Q: The target is the Sphingomonas cell shape determination protein CcmA: MENIAGIINESVVVDHDTDLGGIVNGNVTVNPGCLLRLGGIVGGDVILQPGARLHMTGILNGRVVHV

The starting antibody Fv is: VH: QVQLVQSGAEVKKPGSSVKVSCKASGGSFSVYIYGWVRQAPGQGLEWVGSVIPIVDARNYARKFQGRVTITADKSSNIAYMELTSLRFEDTAVYYCARVEFDYFDYDSPLYGYAFSVWGQGTTVTVSS VL: QSALTQPPSASGSPGQSVTISCTGTYNDIGDENYVSWYQQHAGKVPKLMIFEVNKRPSGVPDRFSGSKSGNTASLTVSGLQAEDEADYYCSSYIPEKKIVVFGGGTKLTVL

Predicted starting complex, target first:
Amino acid sequence: MENIAGIINESVVVDHDTDLGGIVNGNVTVNPGCLLRLGGIVGGDVILQPGARLHMTGILNGRVVHV
Amino acid sequence: QVQLVQSGAEVKKPGSSVKVSCKASGGSFSVYIYGWVRQAPGQGLEWVGSVIPIVDARNYARKFQGRVTITADKSSNIAYMELTSLRFEDTAVYYCARVEFDYFDYDSPLYGYAFSVWGQGTTVTVSS
Amino acid sequence: QSALTQPPSASGSPGQSVTISCTGTYNDIGDENYVSWYQQHAGKVPKLMIFEVNKRPSGVPDRFSGSKSGNTASLTVSGLQAEDEADYYCSSYIPEKKIVVFGGGTKLTVL
Repeated sequence: MENIAGIINESVVVDHDTDLGGIVNGNVTVNPGCLLRLGGIVGGDVILQPGARLHMTGILNGRVVHV
Repeated sequence: QVQLVQSGAEVKKPGSSVKVSCKASGGSFSVYIYGWVRQAPGQGLEWVGSVIPIVDARNYARKFQGRVTITADKSSNIAYMELTSLRFEDTAVYYCARVEFDYFDYDSPLYGYAFSVWGQGTTVTVSS
Repeated sequence: QSALTQPPSASGSPGQSVTISCTGTYNDIGDENYVSWYQQHAGKVPKLMIFEVNKRPSGVPDRFSGSKSGNTASLTVSGLQAEDEADYYCSSYIPEKKIVVFGGGTKLTVL
């Protein structure tokens, strides 16, 4: 499980199961088979590739997009 | 010590608009969530909406959608709530409140969206 | 849209325990929904008592505790004191709807 903290002012690609506790002012793409636990804030969309999963307790400003 | 200081009481006619301000002391204004919670006389707390300045996110309770605009001015550290087409039932105390952020907490950095700091409230009276 | 259901009133004698319930649908109070509790004395601003279901902010006495089971959150006030007489509100954050909902409030009376 990787951890993302702080403020990121660009879009992010999640390559491993990840806890996101920071702020992403952009989109988050979750690669195939990876889990994103969103406890922080995403300003754009969360893009779920095949087999990707999202557990959301934080804030998503955009939409969940299934590819 | 963080404080939220709100603008003064307003008396408005039905059909008009009101804009309430909420000035935050201290730094790091843009990374917090500023919510608006109202309380009509003798009634409970009701969430109106929130703004997150750093991502320019705004979310409103369904009943206020289309009548409320919540904004933030990062240069002045002021959050605003504007409510239009005022009705008698909009008579209430309007609180601004802040959700804390701890980006060291990877599981729950937002304290479960808990409003830990509250302004003094702004009374809005809608009367003809 | 969704209101959380609280009993309108609760009471207890000094030194006893009182539990206030807060019930929602699964979508309002489920496994991934955090619940907070607020105390409001008459004429005062609300004060955060419990966050993340069962955590206390600094300065809140440990006789205030929270829990969640099924679709119901609970606030328990043990060792009841006269100053605990106030209104109590639960709230839930619902990430999928991007909203916060409050319960209707419970007036706690200390007999």

A: All structures and binding outcomes here are computed predictions, not measurements.

Q: Numbering each chain sequentially, is binding enhanced by VH p.Ala57Arg with p.Tyr103Ile?

A: No, predicted binding is greatly diminished. VH Ala57 originally rests against target Asn61, and VH Tyr103 against target Gly6. The variant cannot be placed reliably, so contacts cannot explain the loss.

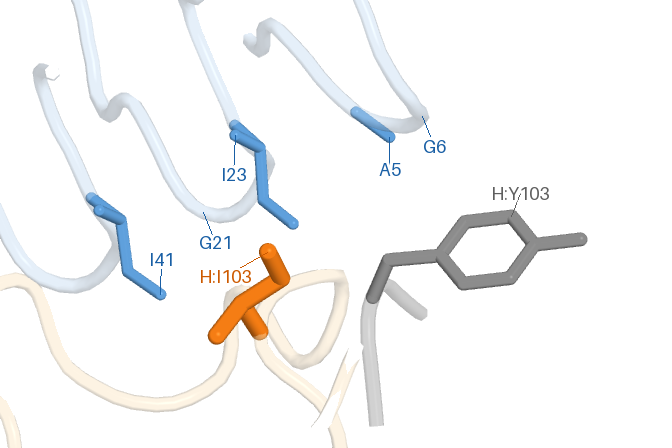
VH p.Tyr103Ile overlaid on the earlier pose near target Gly6 and Ile23, with the old side chain gray, the new orange and the target blue. Only one of the repeated predictions is pictured each time, with dashes for its possible hydrogen bonds; the description keeps to bonds found in a majority of the models.

Q: Are VH p.Tyr103Lys and p.Tyr106His with VL p.Tyr93Ser likely to strengthen binding?

A: No, they probably weaken it greatly. The VH tyrosines cover target Asn3 through Gly6, while VL Tyr93 meets target Gly58 and Ile59. Removing so much aromatic surface may be costly, but the new pose is too uncertain to interpret.

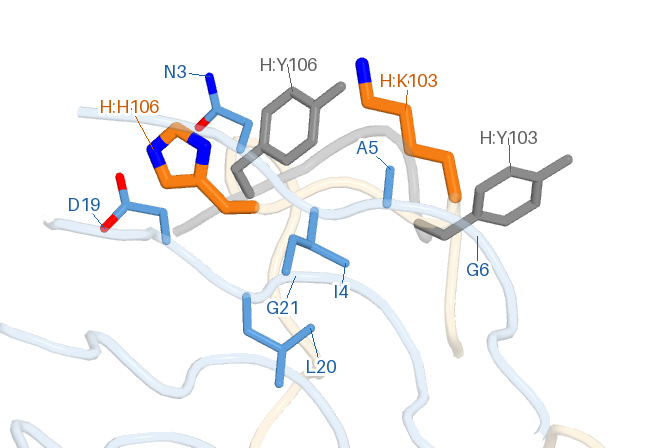
VH p.Tyr103Lys and p.Tyr106His near target Asn3 through Gly6.

Q: Does VH p.Asp56Asn favour binding or disfavour it?

A: Neither, the prediction suggests. Both residues only graze target Asn61, so the charge here seems unimportant.

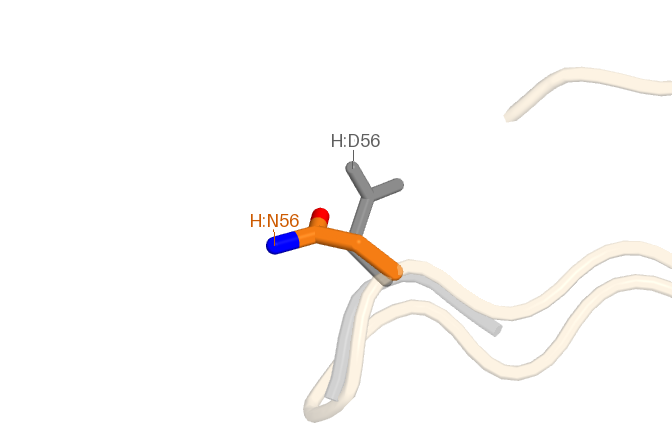
VH p.Asp56Asn, with no target residue close enough to draw.

Q: Is binding enhanced by VH p.Phe101Leu?

A: No, predicted binding is essentially unaltered. The side chain trades target Ile23 for Ile41, while VH Tyr103 replaces VH Val31 against target Ile23. One hydrophobic arrangement apparently serves as well as the other.

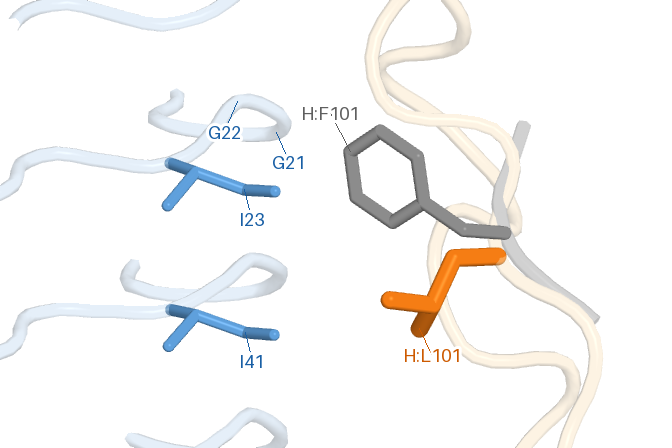
VH p.Phe101Leu beside target Ile23 and Ile41.

Q: Is VH p.Val55Leu with VL p.Tyr93Ser likely to strengthen binding?

A: No, it probably weakens it. VH Leu55 contacts target Asn25 instead of Ile41, and VH Ile54 loses its backbone hydrogen bond to that asparagine. The small VL Ser93 gives up tyrosine's packing and hydrogen bonding around target Gly58 and Ile59. Either substitution could be responsible.

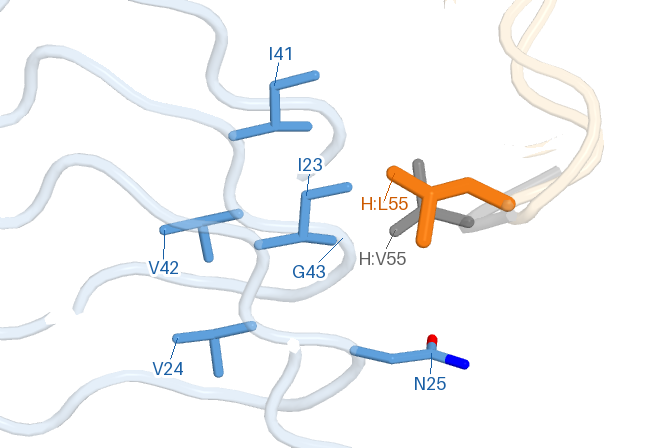
VH p.Val55Leu near target Asn25, Ile41 and Gly43.

Q: Does VH p.Ala57Met with p.Leu110Thr favour binding or disfavour it?

A: It favours predicted binding, replacing the start as the current lead. Where alanine touched only target Asn61, the longer, flexible methionine also reaches Ile59 and Leu60. VH Thr110 largely surrenders leucine's packing against target Ile41 and Ile59, and VL Tyr93 loses its hydrogen bond. Methionine's reach may outweigh these losses, though neither substitution appears alone.

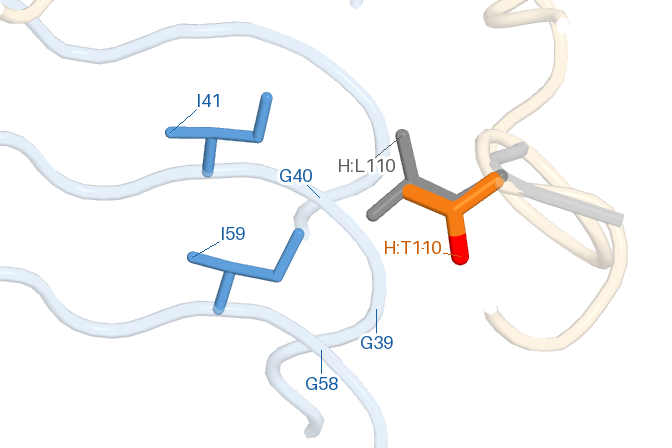
VH p.Leu110Thr near target Gly39, Ile41 and Ile59.

Q: Is binding enhanced by adding VH p.Phe104Asn?

A: Yes, predicted binding is enhanced, making this the current lead. Phenylalanine lay against target Gly6, whereas asparagine only brushes target Ala5. However, VH Phe101 now meets target Gly22, and VH Tyr106 and VL Glu32 gain hydrogen bonds to the target backbone at Gly21 and Met56, respectively. Removing the ring may let CDR-H3 settle better.

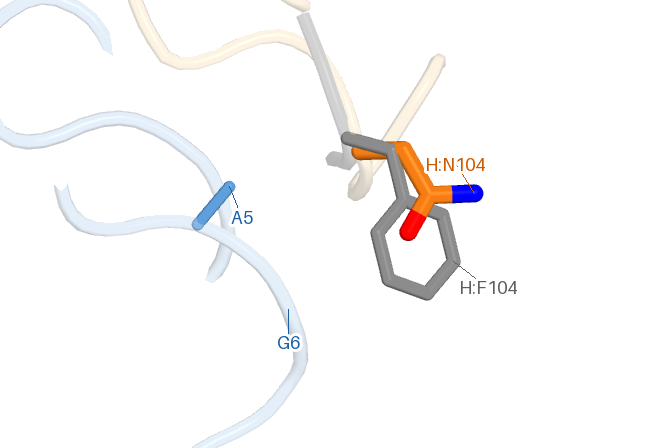
VH p.Phe104Asn beside target Ala5 and Gly6.

Q: Is VH p.Thr110Arg with VL p.Tyr34Asn and p.Glu96Asp likely to strengthen binding?

A: No, it probably weakens it. Neither VH Arg110 nor VL Asp96 finds a lasting partner, and VL Asn34 only skims target Thr57, where tyrosine packed. CDR-H3 also loses contacts with target Gly21 and Gly40, perhaps because the long, charged arginine fits poorly, though the causes cannot be separated.

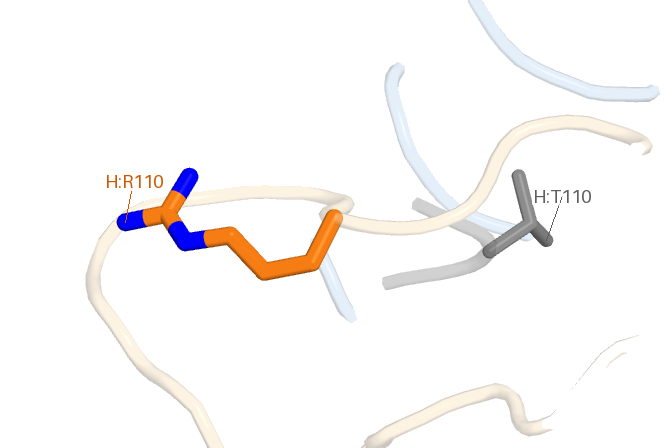
VH p.Thr110Arg, with the old binder overlaid on the new pose and no target residue close enough to draw.

Q: Does VH p.Tyr113Asn favour binding or disfavour it?

A: It strongly disfavours predicted binding. Both residues contact target Ile59, but a small polar amide presumably covers that hydrophobic side chain less well than a ring. CDR-H3 also loses packing against target Gly22 and Gly40. These changes only partly explain so large a drop.

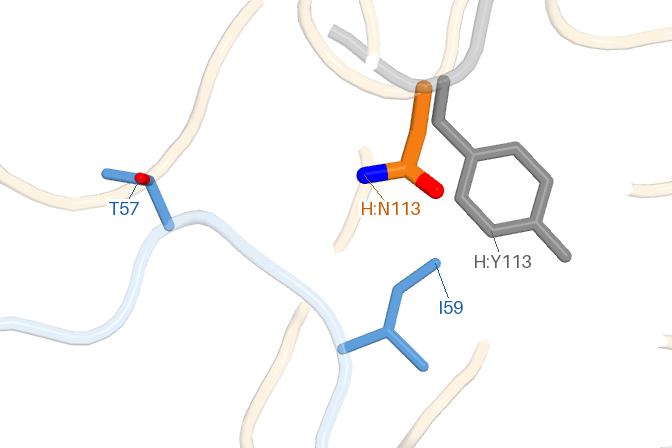
VH p.Tyr113Asn beside target Thr57 and Ile59.

Q: Is binding enhanced by VH p.Tyr103Pro with p.Tyr111Pro?

A: No, modelled binding is essentially unaltered, so neither is kept. VH Pro103 retains the backbone hydrogen bond with target Gly6 and reaches Gly22 and Ile23. VH Pro111 meets target Gly40 and Ile59, where tyrosine had no stable contact. Lost CDR-H3 contacts with target Gly21 may offset these gains.

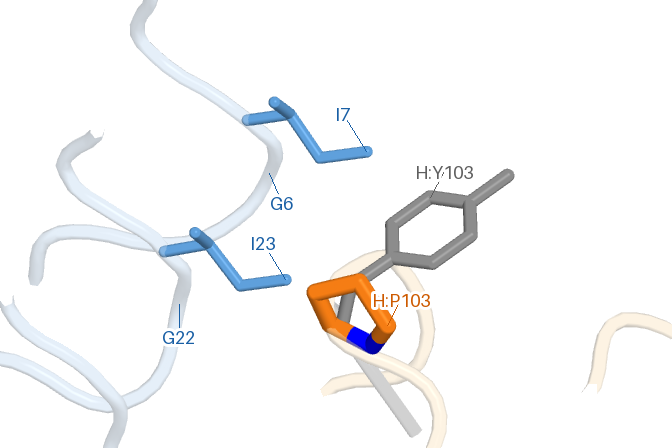
VH p.Tyr103Pro among target Gly6, Ile7, Gly22 and Ile23.

Q: Are VH p.Met57Leu and p.Asp107Glu with VL p.Tyr93Asp likely to strengthen binding?

A: No, they probably weaken it greatly. The branched VH Leu57 keeps target Asn61 but loses Ile59 and Leu60. VL Asp93 also leaves target Ile59, and VH Glu107 loses a marginal contact with target Gly39. Uncovering that isoleucine is a plausible cause, although CDR-H3 contacts with target Gly21 and Gly22 disappear too.

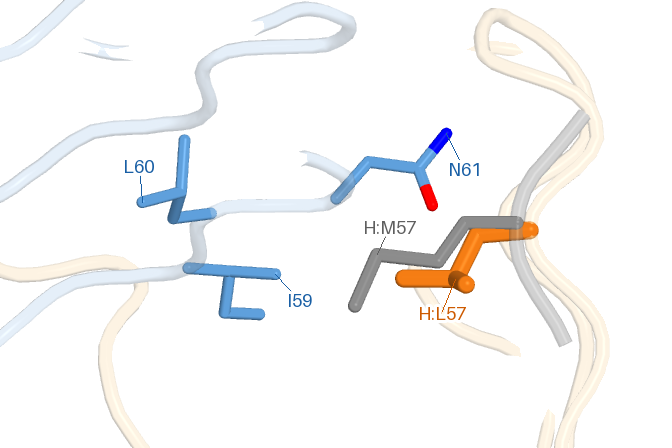
VH p.Met57Leu beside target Ile59, Leu60 and Asn61.

Q: Does VH p.Asp56Trp with p.Tyr106Phe favour binding or disfavour it?

A: It disfavours computed binding. Despite its bulk, VH Trp56 still only grazes target Asn61, possibly leaving its ring exposed. VH Phe106 keeps target Asn3 but loses the backbone hydrogen bond with Gly21, an indirect effect, since that bond never used tyrosine's hydroxyl. VH Ile52 also parts from target Ile41.

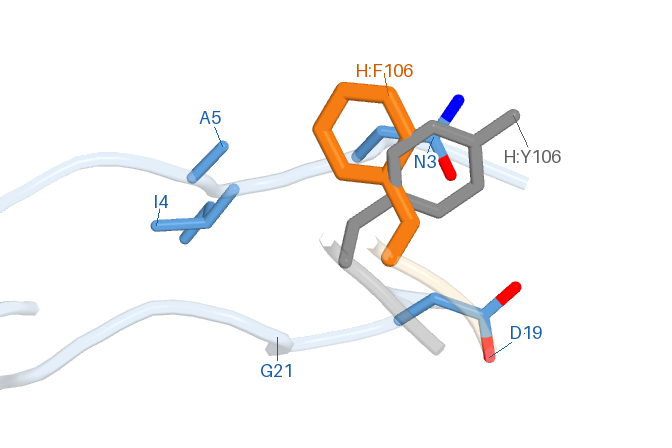
VH p.Tyr106Phe near target Asn3, Asp19 and Gly21.

Q: Is binding enhanced by VH p.Ile54Leu with p.Tyr106His?

A: No, predicted binding is diminished. VH His106 preserves tyrosine's contacts with target Asn3 and Gly21. VH Leu54 still meets target Ile7 and Ile23 but loses the backbone hydrogen bond to Asn25. Altered branching may shift CDR-H2, though histidine's smaller ring could also contribute.

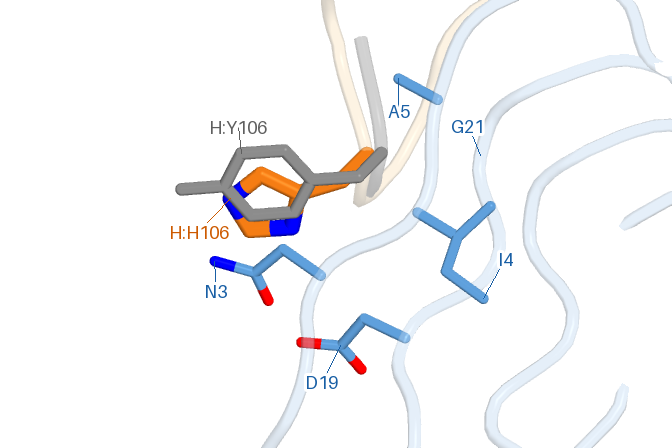
VH p.Tyr106His near target Asn3, Asp19 and Gly21.

Q: Is VH p.Tyr111Pro with VL p.Asn33Asp likely to strengthen binding?

A: No, it is probably neutral. Neither position holds the target steadily, before or after. VL Tyr34 gains a hydrogen bond to target Gly58 while VL Glu32 loses its bond to target Met56, perhaps an even exchange.

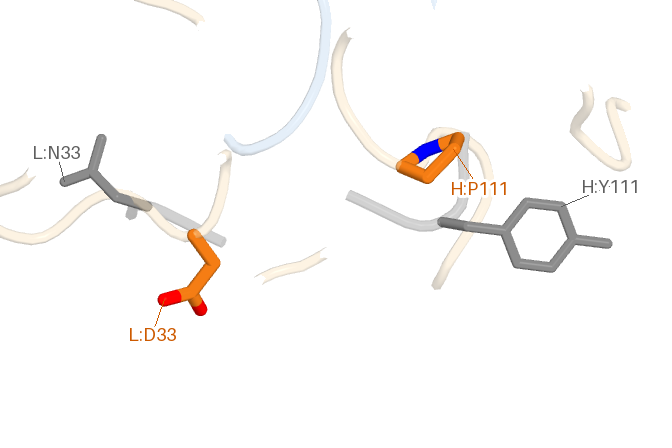
VH p.Tyr111Pro and VL p.Asn33Asp, with no target residue close enough to draw.

Q: Do VH p.Phe29Leu, p.Tyr103Pro and p.Asn104Asp favour binding or disfavour it?

A: They favour predicted binding and join the current lead. VH Pro103 keeps target Gly6 and Ile7 and adds Ile23, while VH Asp104 gains a hydrogen bond to the target Gly6 backbone. VH Leu29, like phenylalanine, makes no lasting contact, and VH Tyr106 loses its bond with target Gly21. Proline belonged to a neutral pair earlier, so aspartate, a good acceptor for backbone amides, may matter, but no variant isolates it.

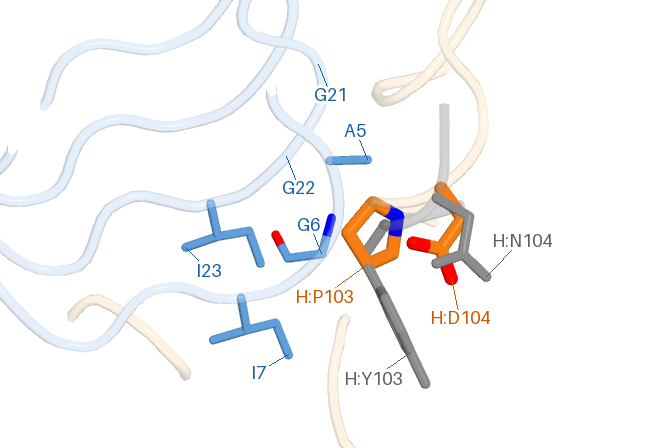
VH p.Tyr103Pro and p.Asn104Asp near target Gly6, Ile7 and Ile23.

Q: Which design is best overall?

A: This one, predicted to bind far better than the start. It carries VH p.Phe29Leu, p.Ala57Met, p.Tyr103Pro, p.Phe104Asp and p.Leu110Thr, with VL unchanged: VH: QVQLVQSGAEVKKPGSSVKVSCKASGGSLSVYIYGWVRQAPGQGLEWVGSVIPIVDMRNYARKFQGRVTITADKSSNIAYMELTSLRFEDTAVYYCARVEFDPDDYDSPTYGYAFSVWGQGTTVTVSS VL: QSALTQPPSASGSPGQSVTISCTGTYNDIGDENYVSWYQQHAGKVPKLMIFEVNKRPSGVPDRFSGSKSGNTASLTVSGLQAEDEADYYCSSYIPEKKIVVFGGGTKLTVL

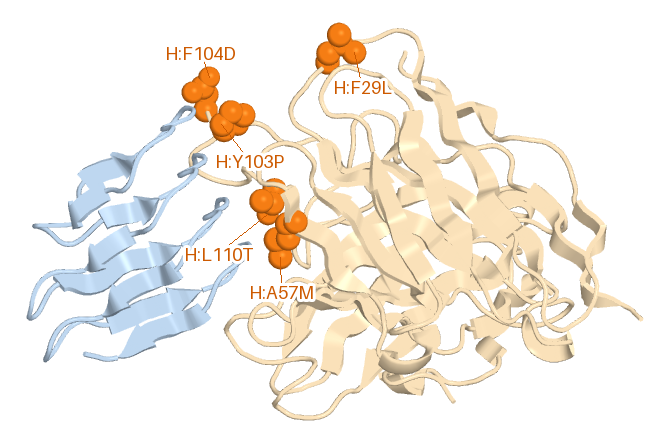
The final complex, with the target pale blue, the binder pale orange and substituted side chains as orange spheres.

Q: What does this target want from a binder?

A: The predictions favour hydrophobic cover for its isoleucines and hydrogen bonds to its glycine-rich loops. VH Ile54, Val55, Phe101 and Pro103 cover the patch formed by target Ile7, Ile23 and Ile41. Target Ile59 appears to suit the long VH Met57 and the aromatic VH Tyr113 and VL Tyr93, with the clearest evidence for Tyr113. At VH position 104, a small polar residue is favoured over phenylalanine.

They argue against exchanging the rings around target Ile59 for small polar side chains. More tentatively, since these changes appear only in combinations, they discourage replacing VH Tyr106, putting leucine at VH 54, 55 or 57, and putting arginine at VH 57 or 110.